The target was acylphosphatase from Streptomyces coelicolor.

Target sequence: MSEDVRLVAWVRGQVQGVGFRWFTRARALELGGMSGFALNLGDGRVQVVAEGPRERCEGLLEWLRGDDTPGRVDGVTEIWDTPRGGYEGFAIR

Starting antibody Fv, numbered sequentially along each chain: VH: QITLKESGPTLVKPTQTLTLTCTFSGFSLKDKWEIFSWIRQPPGKALEWLASILGDIGNYYNPSLKSRLTVTKDTSKNQVVLTMTNMDPVDTATYYCARVRDSGLDYWGQGTLVTVSS VL: DIQMTQSPSSLSTSVGDRVTITCRASQDIYKNLAWYQQKPGKAPKLLIYDASRLQSGVASRFSGSGSGTDFTFTISSLQPEDVATYFCQQEDVDYSTFGQGTKLEIK

All structures and binding outcomes here were predicted by computation, and none was measured in an experiment.

Step 1 made the edit H:W33Y in CDR-H1 (H: and L: mark the binder's heavy and light chains, and target residues carry no prefix). The tryptophan lay against the target's helix residue F23 and loop residues D68, T69 and P70. With tyrosine swapped in, the binder was predicted to bind much like the parent, meaning the best design so far. Tyrosine kept that packing and added hydrogen bonds to the side chain and backbone of D68, perhaps making up for its smaller ring. The edit was not kept.

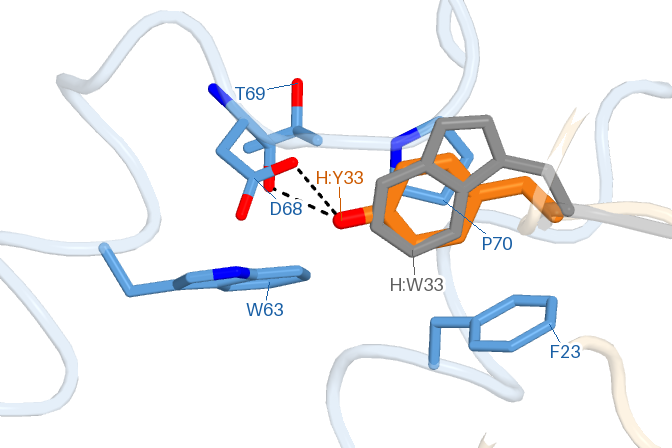
H:W33Y, with the old side chain in gray, the new one in orange, and target residues F23, W63, D68, T69 and P70 in blue. These views use one predicted model apiece and draw its polar contacts as dashes; the description keeps to bonds found in a majority of the models.

Step 2 tried H:W33H, replacing the same tryptophan between F23 and the D68 loop. The computed outcome was flat, and the parent stayed. Histidine still met F23, T69 and P70 and hydrogen-bonded to the D68 backbone, suggesting that a smaller, more polar ring could serve this patch.

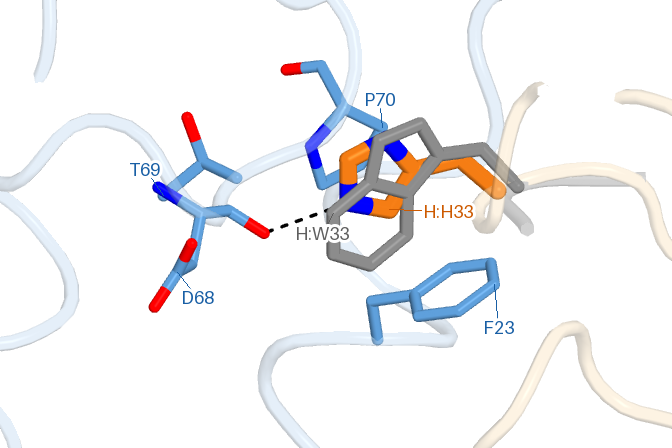
H:W33H beside target residues F23, D68, T69 and P70.

Step 3 combined H:K32H, H:R101F and L:D92Y. In the parent, H:K32 in CDR-H1 formed a salt bridge with D68, H:R101 in CDR-H3 rested on G17, and L:D92 in CDR-L3 only grazed W22. With all three in place, the modelled binder appeared to match the parent, so the set was dropped.

H:H32 lost the salt bridge, while H:F101 stayed on G17. L:Y92 lay along A91, I92 and R93, with hydrogen bonds to R25, I92 and R93. Gains and losses may have cancelled, but this step alone could not separate them.

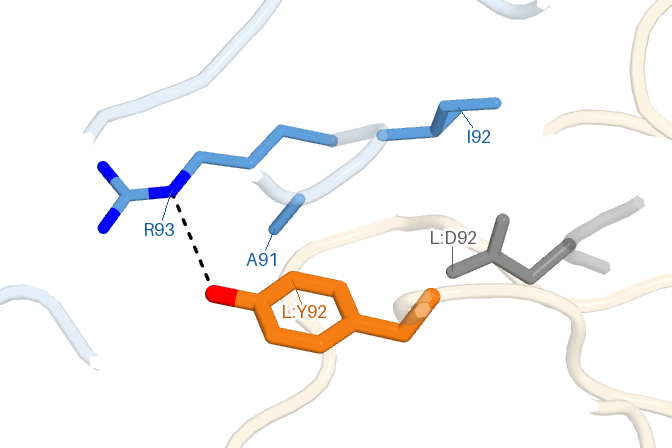
L:D92Y near target residues A91, I92 and R93, with the old binder laid onto the new pose.

Step 4 made L:D92Y alone, replacing the aspartate at the edge of W22. The edited binder was predicted to hold the target more tightly and became the parent. Tyrosine packed against W22, R25 and I92 and hydrogen-bonded to the I92 backbone. Elsewhere, H:R101 and H:S103 gained hydrogen bonds to G19 and R21 respectively, while L:D50 lost its salt bridge to R21.

The large ring probably covered nonpolar surface that a short, charged side chain could not. The result also implied that one or both heavy-chain edits in step 3 had offset this benefit.

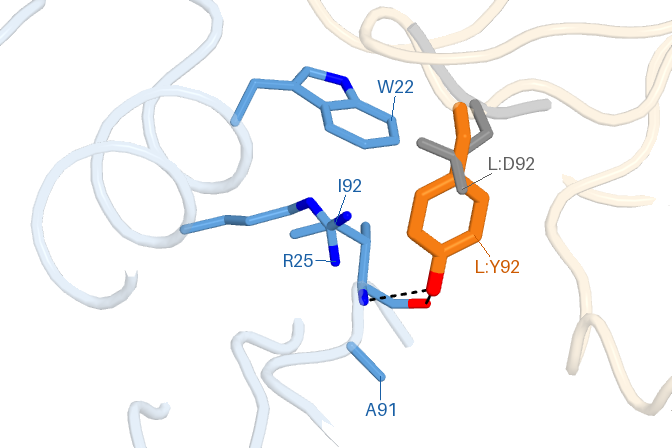
L:D92Y among target residues W22, R25, A91 and I92.

Step 5 moved next door with L:E91V, where the glutamate made only marginal contact with W22. Predicted affinity stayed at the parent's level, and the edit was set aside. Valine hardly reached W22 either, which may explain why removing the charge mattered so little.

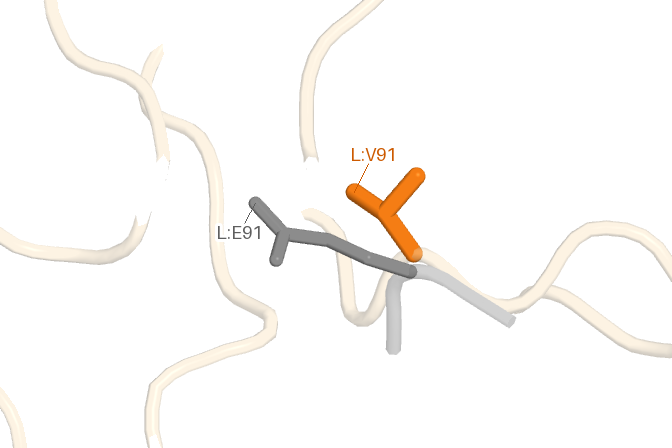
L:E91V, with no target residue close enough to be drawn.

Step 6 introduced H:D102N in CDR-H3. The aspartate formed a salt bridge with R21, sat against G17, and made hydrogen bonds with G19, W22 and N40. With asparagine swapped in, the design ended up a slightly weaker predicted binder and was not kept. Asparagine made only a hydrogen bond to the G17 backbone, and the neighbouring H:R101 and H:S103 lost their hydrogen bonds to the target. Because the two side chains are nearly the same shape, the likely cause was the missing negative charge opposite R21.

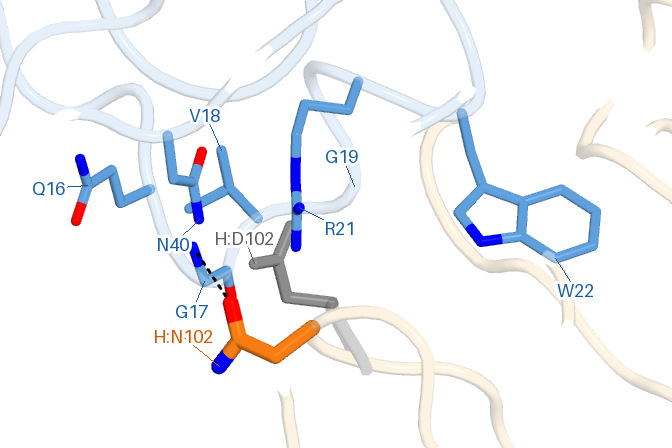
H:D102N with target residues Q16, G17, V18, G19, R21, W22 and N40.

Step 7 made three CDR-L3 edits: L:E91V, L:V93P and L:S96T. L:E91 skimmed W22, L:V93 packed against it, and L:S96 had no lasting contact with the target. The computed outcome was positive for binding, and all three edits passed into the new parent.

L:V91 now leaned on W22, L:P93 met both W22 and I92, and L:T96 still made no stable contact. H:L54 and H:V100 also closed in on W22, and the salt bridge from L:D50 to R21 returned. Proline restricts the backbone and may have held the loop in a shape suited to W22. L:E91V had been neutral alone, so the gain seemed to need at least one of its partners, but no single edit could be credited.

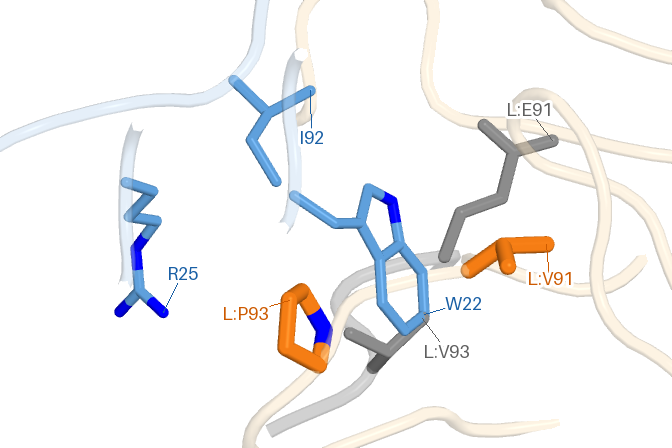
L:V93P and L:E91V with target residues W22, R25 and I92.

Step 8 combined H:W33I, L:Y30M and L:V91Y. H:W33 covered F23, D68, T69 and P70 and hydrogen-bonded to the T69 backbone, L:Y30 in CDR-L1 lay against R93, and L:V91 touched W22. With these edits in place, the binder was predicted to fall far short of the parent, and they were discarded.

The antibody could not be placed reliably on the target, so there were no new contacts to interpret. Removing either aromatic ring might have cost packing, or tyrosine at L:91 might have crowded W22, but the blame could not be assigned.

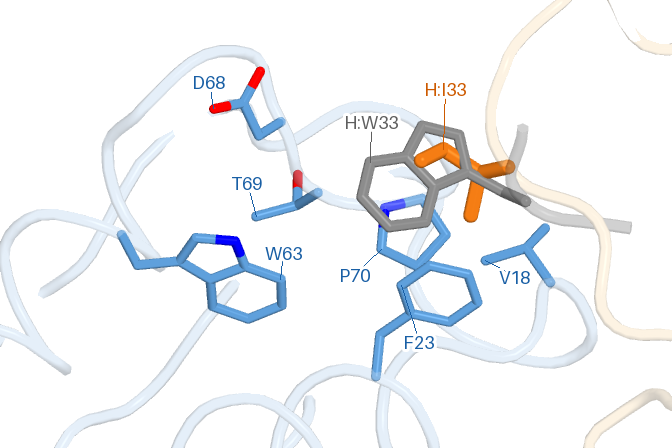
H:W33I with target residues V18, F23, W63, D68, T69 and P70.

Step 9 tried H:S103Y, at a CDR-H3 serine that brushed R21. This binder was expected to bind about as tightly as the parent, which was retained. Tyrosine settled against G17, but H:D102 lost a hydrogen bond to that residue's backbone and L:D50 lost its salt bridge to R21. The larger side chain seemed to trade polar contacts for packing at no net gain.

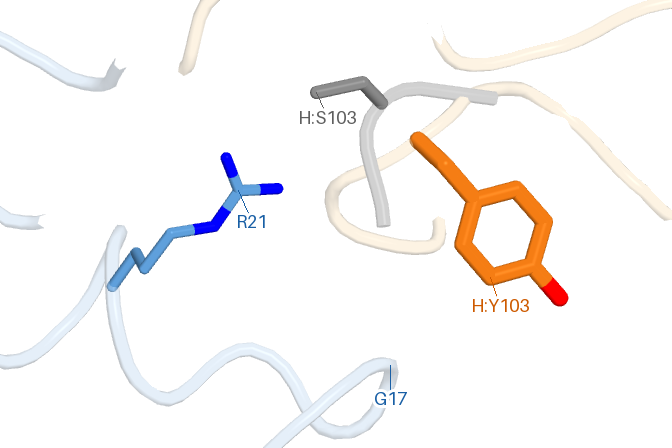
H:S103Y beside target residues G17 and R21.

Step 10 made L:S52T in CDR-L2, where the serine had no persistent target contact. Computed affinity was essentially unchanged, and the edit was left out. Threonine did not engage the target either, so this conservative change probably had little to act on.

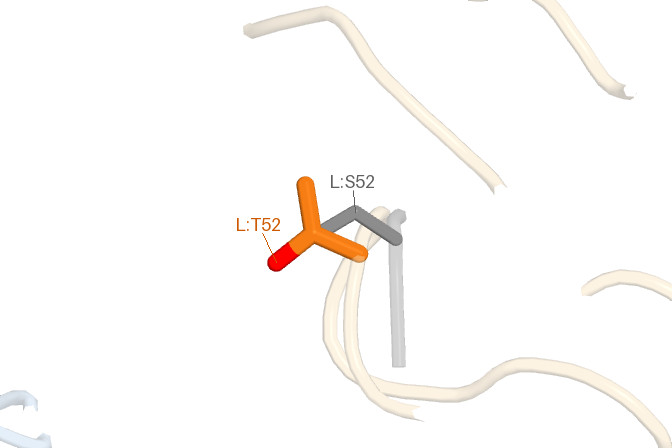
L:S52T, with no target residue near enough to appear.

Step 11 tested L:P93M, replacing the proline that lay against W22 and I92. Swapping in methionine gave a weaker predicted binder, so proline stayed. Methionine touched W22 and R25 but not I92. Farther away, H:W33 lost its hydrogen bond to T69, H:L54 left F23, and L:R53 lost a hydrogen bond to Q16. A long, flexible residue may have loosened the loop and shifted how the antibody sat.

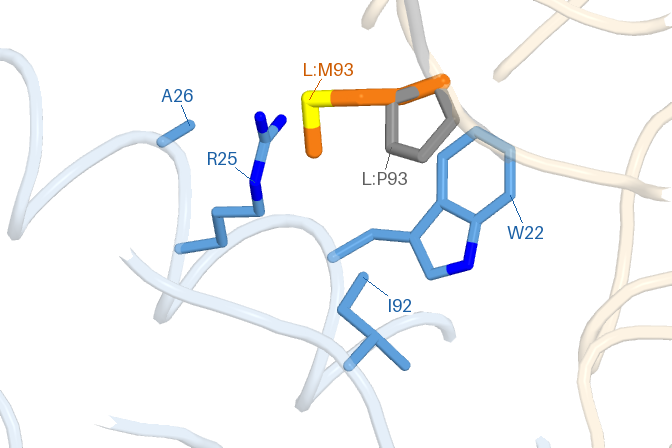
L:P93M with target residues W22, R25, A26 and I92.

Step 12 introduced H:L105A, at a CDR-H3 leucine with no regular contact with the target. Against the parent, the computed outcome was slightly positive, and the edit was carried forward. Alanine also stayed off the target, but other contacts shifted: H:R101 gained packing with V18 and H:D102 with W22, while H:L54 left W22, L:P93 left I92, and H:D102 lost its hydrogen bond to G17. The smaller side chain may have let the loop settle differently, though the contacts did not clearly explain the gain.

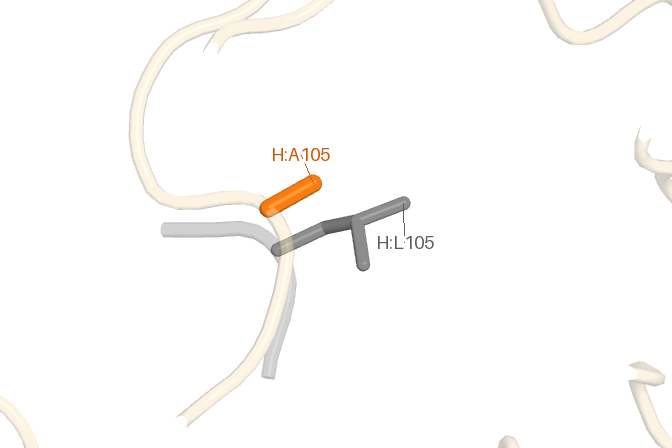
H:L105A, with no target residue within drawing range.

Step 13 applied H:W33H to this new parent, in which the tryptophan still spanned F23, D68, T69 and P70 and bonded to the T69 backbone. With histidine in place, the modelled binder appeared to equal the parent, and tryptophan was kept. As in step 2, histidine packed against F23, T69 and P70 and bonded to the D68 backbone. A ring able to donate a hydrogen bond again seemed sufficient.

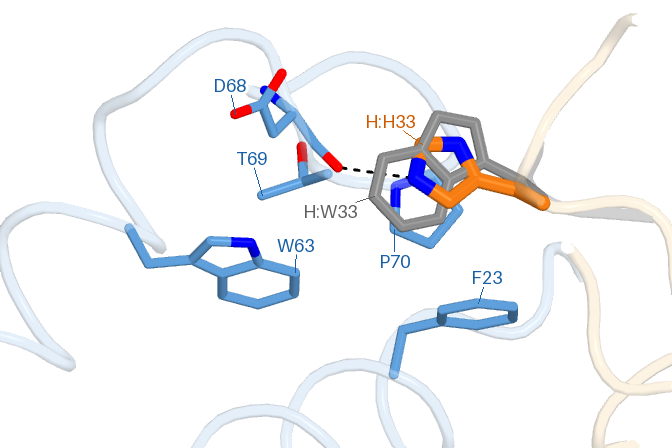
H:W33H with target residues F23, W63, D68, T69 and P70.

Step 14 applied L:P93M to the same parent, whose proline now rested on W22 and R25. The variant was predicted to bind more loosely and was dropped. Methionine kept both contacts and also reached A26, but neighbouring L:Y92 lost its hydrogen bond to the I92 backbone while gaining one to R25. Together with step 11, this suggested that loop shape mattered more here than side-chain reach.

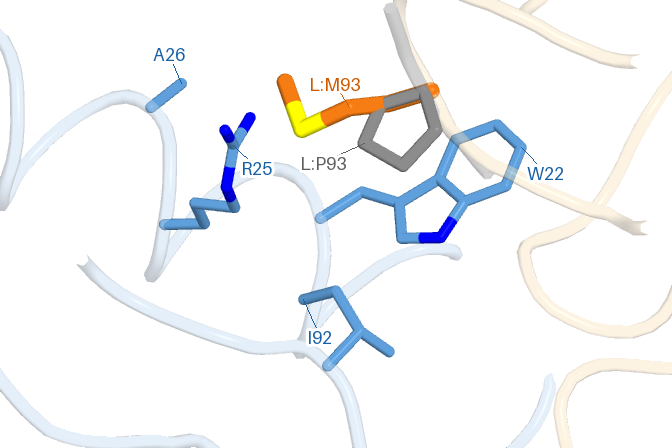
L:P93M beside target residues W22, R25, A26 and I92.

The best design of the series was the one from step 12, carrying H:L105A, L:E91V, L:D92Y, L:V93P and L:S96T. Its predicted binding was far better than that of the starting design, and its interface was modelled with confidence.

Final sequences: VH: QITLKESGPTLVKPTQTLTLTCTFSGFSLKDKWEIFSWIRQPPGKALEWLASILGDIGNYYNPSLKSRLTVTKDTSKNQVVLTMTNMDPVDTATYYCARVRDSGADYWGQGTLVTVSS VL: DIQMTQSPSSLSTSVGDRVTITCRASQDIYKNLAWYQQKPGKAPKLLIYDASRLQSGVASRFSGSGSGTDFTFTISSLQPEDVATYFCQQVYPDYTTFGQGTKLEIK

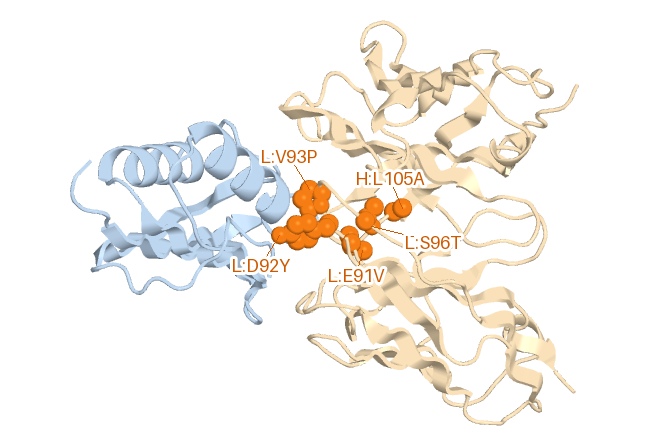
The whole final complex, with the target in pale blue, the binder in pale orange, and side chains that differ from the start as orange spheres.

The predictions favored a binder that surrounded the target's helix residues W22 and F23 with nonpolar side chains. H:I35, H:V100, L:V91 and L:P93 gathered around W22, while H:W33, H:I35, H:L54 and H:I57 covered F23. The clearest single preference was for tyrosine over aspartate at L:92, spanning R25 and I92, with L:N32 and L:Y30 holding I92 and R93 alongside. At H:33, tryptophan, tyrosine and histidine served about equally, pointing to an aromatic ring that can hydrogen-bond.

Around this core, the favored design paired opposite charges: H:D102 and L:D50 with R21, L:D94 with R25, and H:K32 with D68. Only H:D102 was tested alone, and aspartate was slightly preferred to asparagine. Off the contact surface, alanine had a slight edge over leucine at H:105. The predictions argued against removing the charge at H:102, against replacing the L:93 proline with methionine, and most strongly against combining H:W33I, L:Y30M and L:V91Y.